Interface mutations in a nanobody designed against a Frackibacter signal transducing protein

The target was a signal transducing protein from an unclassified Candidatus Frackibacter, or possibly one domain of it. The site consisted mainly of two helical segments, together with a strand tyrosine and an acidic loop near the C-terminus, and it presented a hydrophobic patch bordered by polar and charged side chains.

Target sequence: MSNNNKSGGYVPIYFTQDEYDAKIVKSCLEAGGFKARIHLDARVGYGIIIDPLDNIKVLVPVNEAEAAVEFLTESELEVD

Starting nanobody (VHH) sequence: QVQLVESGGGSVQPGGSLRLSCVVSGYRFGIKFMGWFRQVPGKGLEWVSGIIGATSSAYYADSVKGRFTISQDNAKNTVYLQMNSLKPEDTAMYYCAALLVDRDTLEIYVYWGKGTQVTVSS

Co-folded model of the target and the binder:
């Protein structure tokens, strides 16, 4: 596959219906040294929502994803 | 019934100081991260400062660096935001938020306080 679209570099690791929850998760990830982005699925002007399960996502680069999830869930570094 | 209770808001003149507090209670999971956010009428929510529970490492938005200091108590269930050199632009509702993690299920829980008003006016 030779696709270089923009979604290939980032993956979602947290999903929510609440934009404010996404912002705190993003802030926590950035405090841990991870790049994080919030993606809001845009609504067209008539308010039609086609895929409500993809409402708000917090994304990190693919190469950071495993470490970012481990960081968020208090893995071995916080068990000491 | 996790609860976050903010206090310390109020009105001050430009150049003044305030100290906000946020007490977290009723939790049974570890607190991963606590932070302060603010909202100015007509604008979106802005992150201000955060602290990592395990390390007490503090982080700040560029707009408040050098003026605000976040800290936590020894029990790590209370965070403070010392706000110095306040400007009219700092006028906002300030919210405390906490990110908790259930280490058994790896589920993430987010809790928000009700907010405390800070008003900086001449």
């Amino acid at each position: 596959m030779s696709n270089n679209n923009k979604s290939g570099g980032y993956v979602p690791i947290y999903f929510t219906q609440d934009e404010y929850d996404a912002k705190i998760v993003k802030s926590c990830l950035e405090a841990g040294g991870f790049k994080a982005r919030i993606h809001l699925d845009a609504r067209v002007g008539y308010g039609i929502i086609i895929d409500p399960l993809d409402n708000i996502k917090v994304l990190v680069p693919v190469n950071e994803a495993e470490a970012a999830v481990e960081f968020l869930t208090e893995s071995e570094l916080e068990v000491d | 019934q996790v609860q976050l209770v903010e206090s310390g808001g109020g009105s001050v003149q430009p150049g003044g100081s305030l100290r906000l507090s946020c007490v977290v209670s009723g939790y049974r999971f570890g607190i991963k991260f606590m932070g302060w956010f603010r909202q100015v009428p007509g604008k979106g929510l802005e992150w201000v400062s955060g602290i990592i529970g395990a390390t007490s490492s503090a982080y700040y938005a560029d707009s408040v660096k050098g003026r605000f200091t976040i800290s936590q108590d020894n029990a790590k269930n209370t965070v403070y935001l010392q706000m110095n050199s306040l400007k009219p632009e700092d006028t906002a509702m300030y919210y405390c938020a906490a990110l908790l993690v259930d280490r058994d299920t790896l589920e993430i829980y987010v809790y928000w306080g009700k907010g405390t008003q800070v008003t900086v006016s001449s």

Residues were numbered sequentially along each chain, not by an antibody scheme. All structures and effects on binding were computed rather than measured, and may be mistaken.

In the starting model, nanobody residues F33, F37, W47, A97, L99, V110 and W112 lay along the target helix running from Y20 to A31. The nanobody's Q39 and L45 met one end of this helix and its I52 and Y59 the other, while its K32, V101, L106 and I108 reached the second helical segment at target F71 to T73. Each mutant was compared with the parent sequence, meaning the best design up to that point.

The mutation V110->Y, in CDR3, was predicted to weaken binding greatly. Valine had rested against target D21 and I24, and the tyrosine mutant could not be placed on the target with confidence. A phenol ring may have been too bulky for this space, although no reliable structure showed a clash.

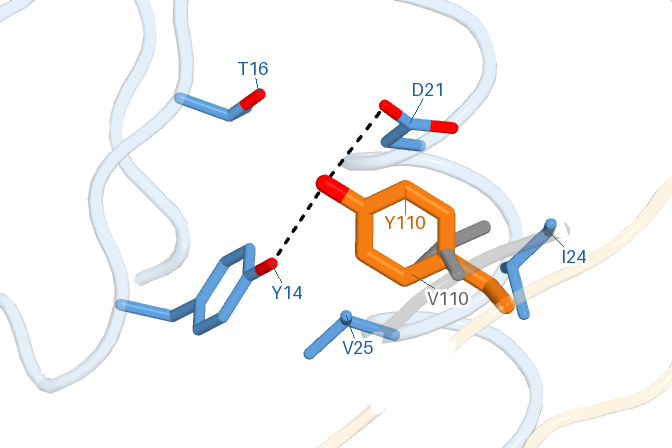
V110->Y near target Y14, D21, I24 and V25, with the old side chain in gray, the new one in orange and target residues in blue. Each close-up shows one of several predicted models, with close polar atoms joined by dashes; the text goes by what most predictions agree on, which may be fewer bonds.

V101->A + V110->Y was expected to reduce affinity sharply. Besides introducing the same tyrosine, it shortened a CDR3 valine that had touched target T73. The binding geometry was again uncertain, and since the tyrosine alone had been so damaging, little could be learned about the alanine.

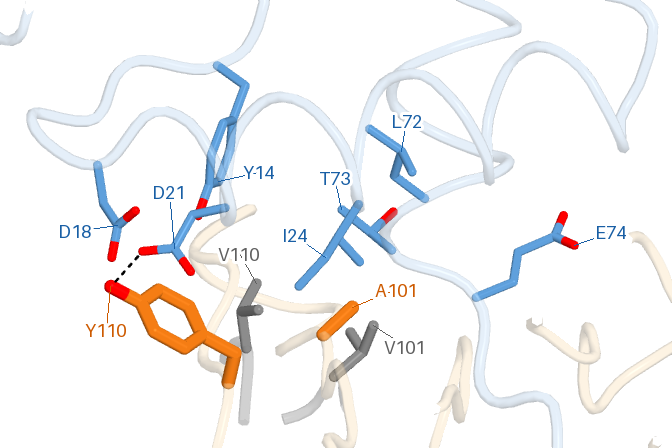
V101->A + V110->Y among target Y14, D21, I24, L72 and T73.

G30->N + A54->R, in CDR1 and CDR2 respectively, was predicted to be harmful. Neither original residue had made a consistent contact with the target, and the mutant yielded no dependable complex, so the contacts did not explain the loss.

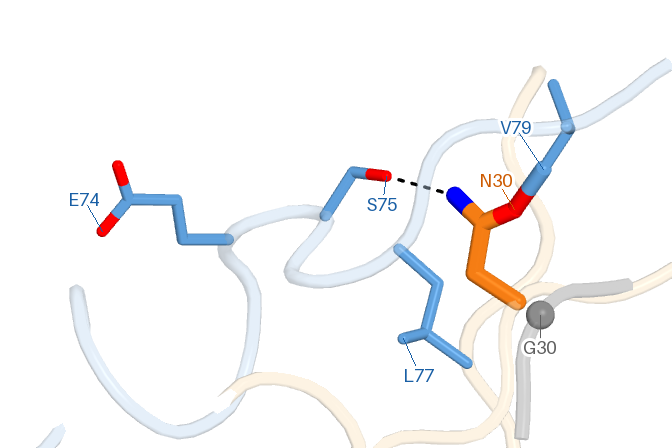
G30->N beside target E74, S75, L77 and V79.

For the CDR3 pair L106->N + I108->W, much weaker binding was predicted. L106 had lain against target T73, and I108 against target Y14 and L72. The new contacts could not be established; the polar asparagine, the large indole, or both might have disturbed this packing.

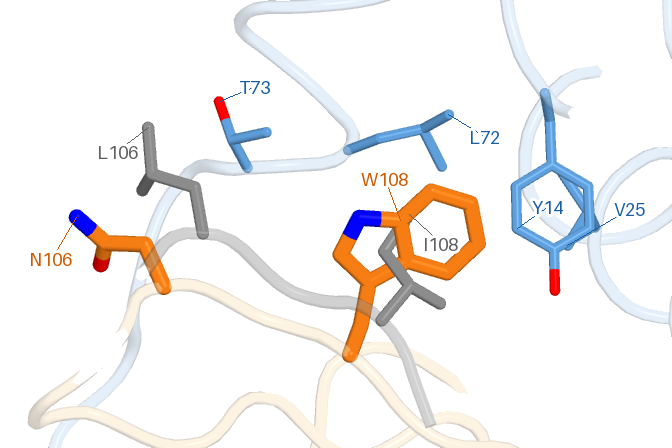
L106->N + I108->W with target Y14, V25, L72 and T73.

F33->Y, in CDR1, was predicted to strengthen binding. Tyrosine kept the contacts that phenylalanine had made with target I24, S27 and C28, and added a hydrogen bond to S27. The gain probably came from giving the serine a polar partner while leaving the aromatic packing intact. This mutant became the parent sequence.

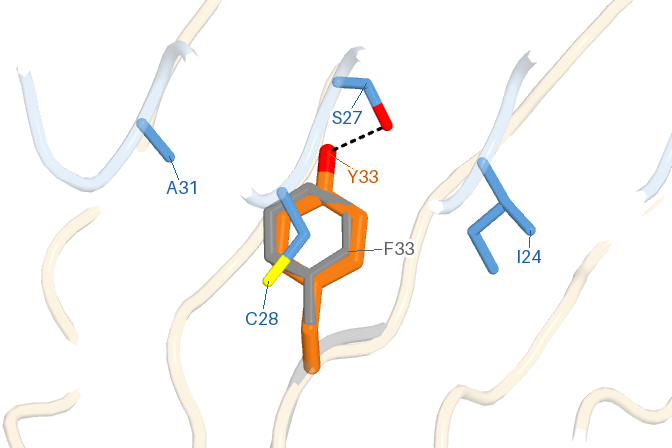
F33->Y against target I24, S27, C28 and A31.

At the same position, Y33->L was expected to reduce affinity severely, and it gave no trustworthy arrangement on the target. Leucine offered neither a hydroxyl for target S27 nor a flat ring to cover I24 and C28. Because phenylalanine had supported the interface without a hydroxyl, losing the ring seemed the more serious change.

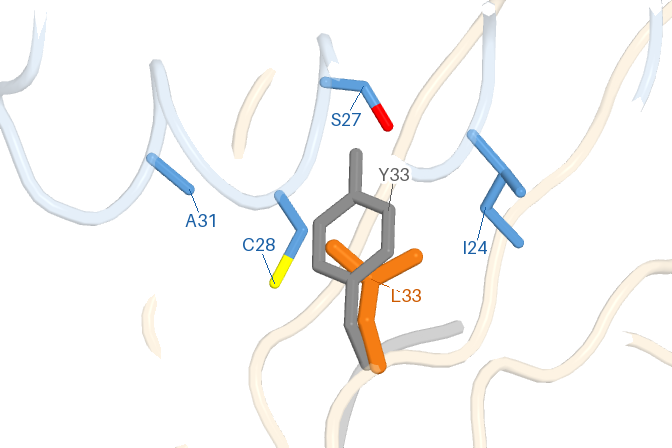
Y33->L with target I24, S27, C28 and A31.

L99->E, in CDR3, was predicted to be very harmful. Leucine had sat against target V25 and C28, within the hydrophobic patch. The mutant's placement was doubtful, but a carboxylate there would presumably have lost its water without gaining a compensating partner.

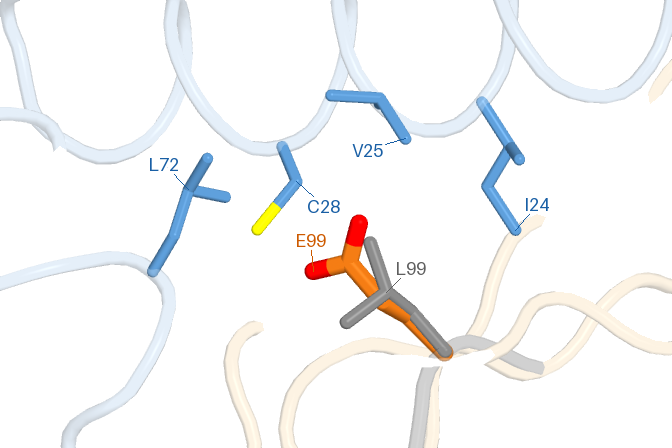
L99->E, superimposed on the parent's pose, with target I24, V25, C28 and L72.

Weaker binding was predicted for Y59->W in CDR2. Tryptophan still touched target A31 but lacked the hydrogen bond that tyrosine had made to its backbone. Farther away, nanobody Q39 lost its hydrogen bond to target Y20, and nanobody L45 its packing against target K23. The larger ring may therefore have shifted how the nanobody sat along the whole helix.

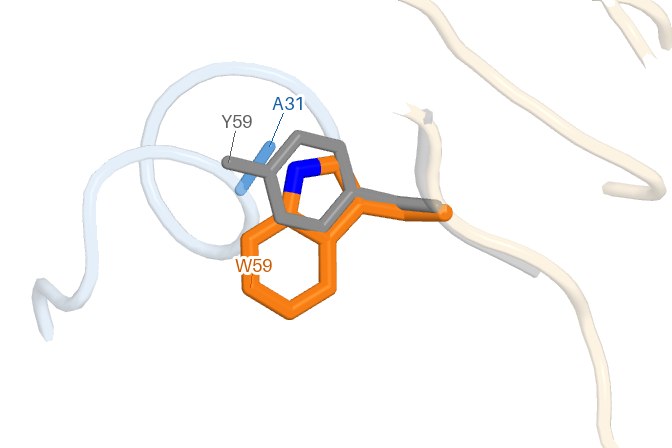
Y59->W next to target A31.

L99->A was expected to cause a large drop in affinity. No reliable complex emerged, but a methyl group was probably too short to replace leucine against target V25 and C28. Together with the glutamate result, this suggested that the position needed both nonpolar character and sufficient size.

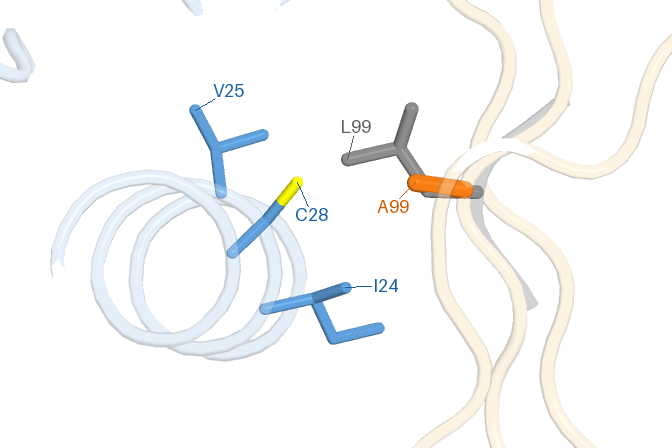
L99->A facing target I24, V25 and C28.

L106->R + V110->L, both in CDR3, was predicted to strengthen binding greatly. Where leucine 106 had only touched target T73, arginine kept that contact, added a hydrogen bond to it, and formed salt bridges with target E70 and E74. Leucine at 110 retained valine's contacts with target D21 and I24 and extended to Y14 and V25. Elsewhere, nanobody K32 gained a hydrogen bond to the backbone of target E74, the backbone of nanobody A54 bonded to target E76, and nanobody L99 reached target I24.

A positive charge plausibly suited the acidic rim, and a somewhat longer aliphatic chain plausibly filled the hydrophobic patch better. Neither mutation was made alone, so the credit could not be divided. Both joined Y33 in the new parent sequence.

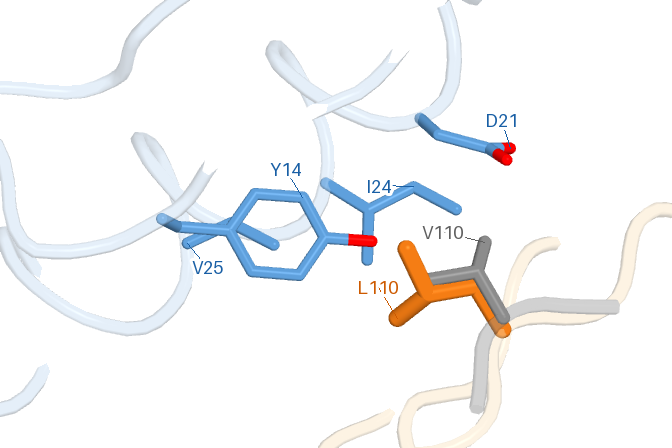
V110->L among target Y14, D21, I24 and V25.

Y33->F + L110->K was expected to reduce affinity substantially. Phenylalanine remained against target S27, C28 and A31 but lost the hydrogen bond to S27 and the contact with I24. Lysine still touched target D21 and I24, but exchanged leucine's packing against Y14 and V25 for a hydrogen bond to Y14, and formed no salt bridge with D21. The nanobody backbone gained a hydrogen bond from L45 to target K23 and lost the one from A54 to target E76. The new polar contacts apparently did not make up for the combined losses.

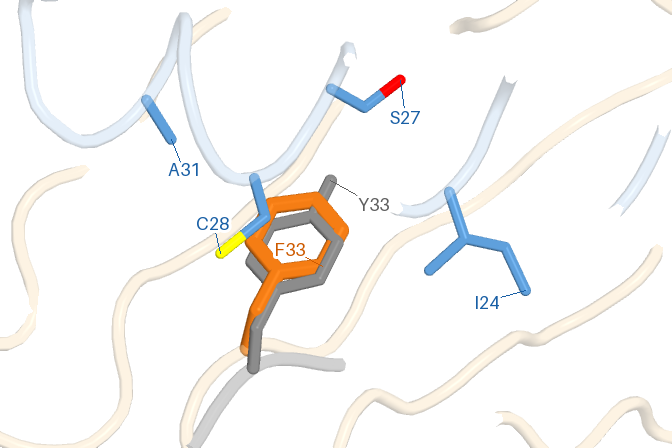
Y33->F beside target I24, S27, C28 and A31.

Y33->P + L110->F was predicted to be severely harmful, and its binding mode could not be resolved. Proline removed the ring and hydroxyl that had engaged the target helix around S27, and may have distorted CDR1. Phenylalanine might have crowded target Y14 and V25, as suspected for tyrosine at 110, but the proline alone could have accounted for the result.

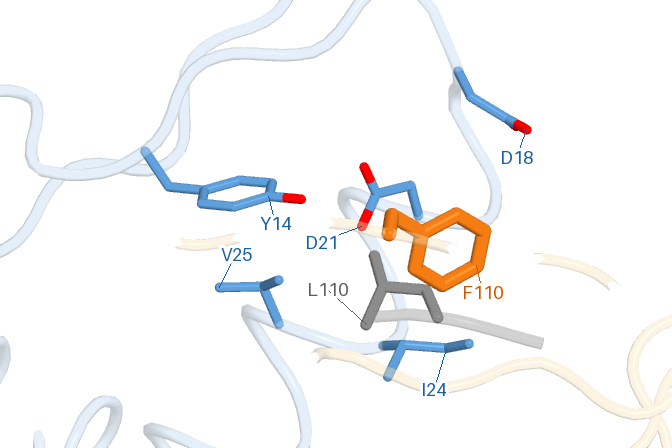
L110->F with target Y14, D18, D21, I24 and V25.

With I52->N + L110->V, predicted binding became much weaker. In CDR2, isoleucine's packing against target A31 gave way to a glancing contact between asparagine and target F71. Valine kept target D21 and I24 but fell short of Y14 and V25, and nanobody L99 lost its contact with target I24. This was consistent with a benefit from leucine at 110, although the simultaneous change at 52 prevented a clean test.

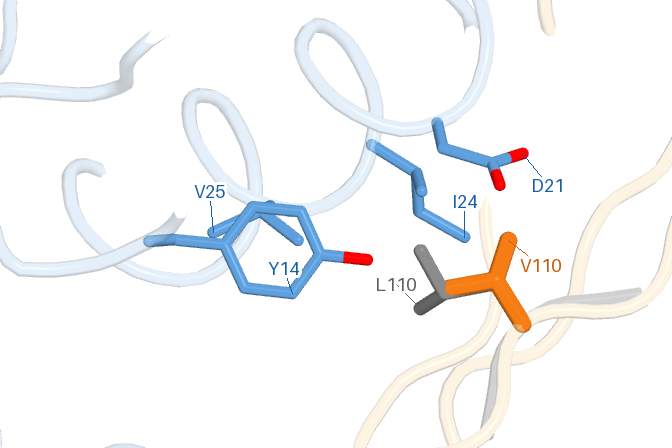
L110->V near target Y14, D21, I24 and V25.

I52->V + R106->Y was expected to lower affinity greatly. Valine preserved the contact with target A31. Tyrosine stayed against target T73 but lacked arginine's hydrogen bond to it and both salt bridges to target E70 and E74; nanobody I108 also lost contact with T73. The missing charge pairs offered the likeliest explanation, though a cost from the smaller residue at 52 could not be excluded.

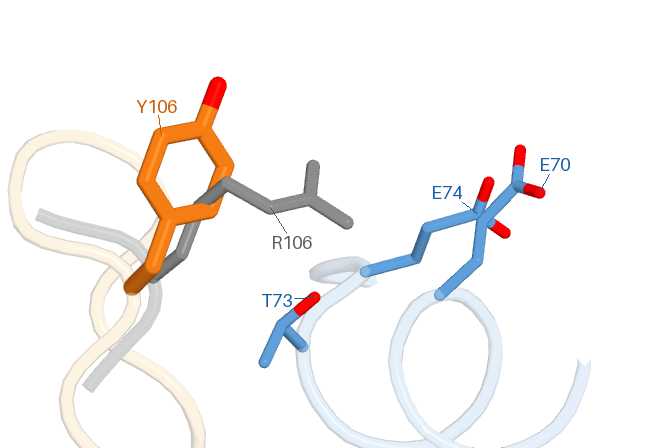
R106->Y alongside target E70, T73 and E74.

A large loss of binding was predicted for L99->R + I108->L, which had no well-defined position on the target. L99 had covered target I24, V25 and C28, and I108 had met target Y14, L72 and T73. Forcing a charge into the hydrophobic patch seemed the more probable cause, given the earlier glutamate mutant, but the altered branching at 108 was not tested separately.

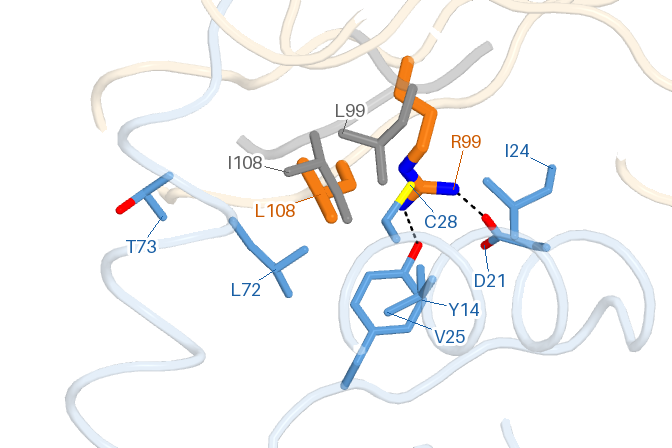
L99->R + I108->L with target Y14, I24, V25, C28, L72 and T73.

K32->Y, in CDR1, was predicted to be highly harmful. Lysine had lain against target C28, F71 and L72 while hydrogen bonding to the backbone of F71 and E74. The mutant's contacts remained uncertain, but a rigid, neutral ring was unlikely to mimic a flexible chain carrying an amino group to the end of a helix.

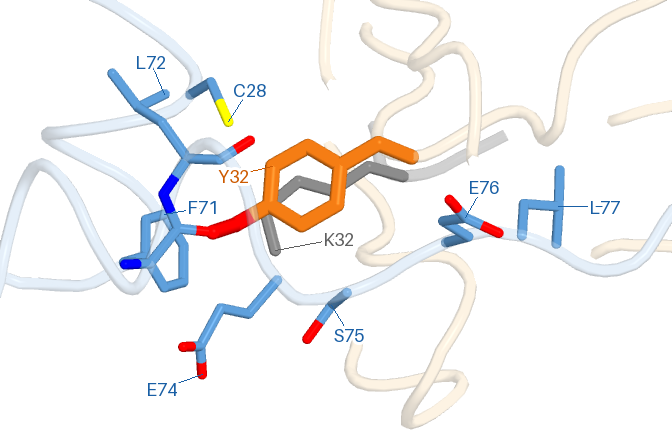
K32->Y near target C28, F71, L72 and E74.

The best design overall carried F33->Y + L106->R + V110->L. Its interface was modelled with confidence, and it was predicted to bind much more strongly than the starting nanobody.

Final sequence: QVQLVESGGGSVQPGGSLRLSCVVSGYRFGIKYMGWFRQVPGKGLEWVSGIIGATSSAYYADSVKGRFTISQDNAKNTVYLQMNSLKPEDTAMYYCAALLVDRDTREIYLYWGKGTQVTVSS

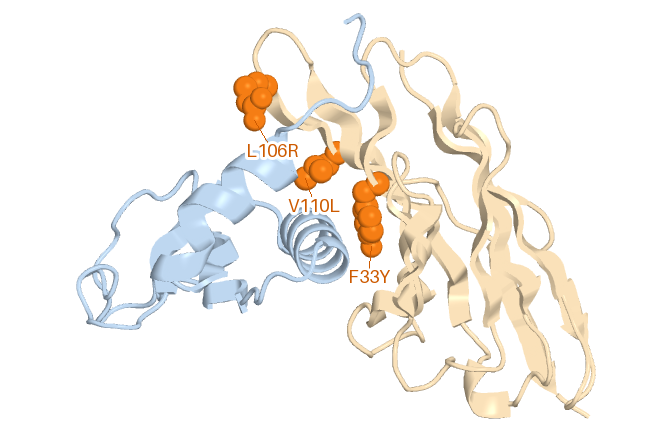
The whole final complex, with the target in pale blue, the nanobody in pale orange and side chains that differ from the start as orange spheres.

Taken together, the predictions favored a binder that covered target I24, V25 and C28 with closely fitting nonpolar side chains. In the nanobody, this meant leucine at 99 and 110 and an aromatic ring at 33, preferably a tyrosine able to bond with target S27, with F37, I108 and W112 packing around them. At the rim, they favored lysine at 32 for the target backbone at F71 and E74, arginine at 106 for target E70 and E74, and isoleucine at 52 and tyrosine at 59 against target A31. The preferences at 52 and 106, and for leucine at 110, rested on paired mutations and were less certain. The predictions argued against a charged or very small residue at 99, loss of the ring at 33, tyrosine at 32 or 110, and tryptophan at 59. Added polar contacts accompanied predicted gains when the existing packing was preserved.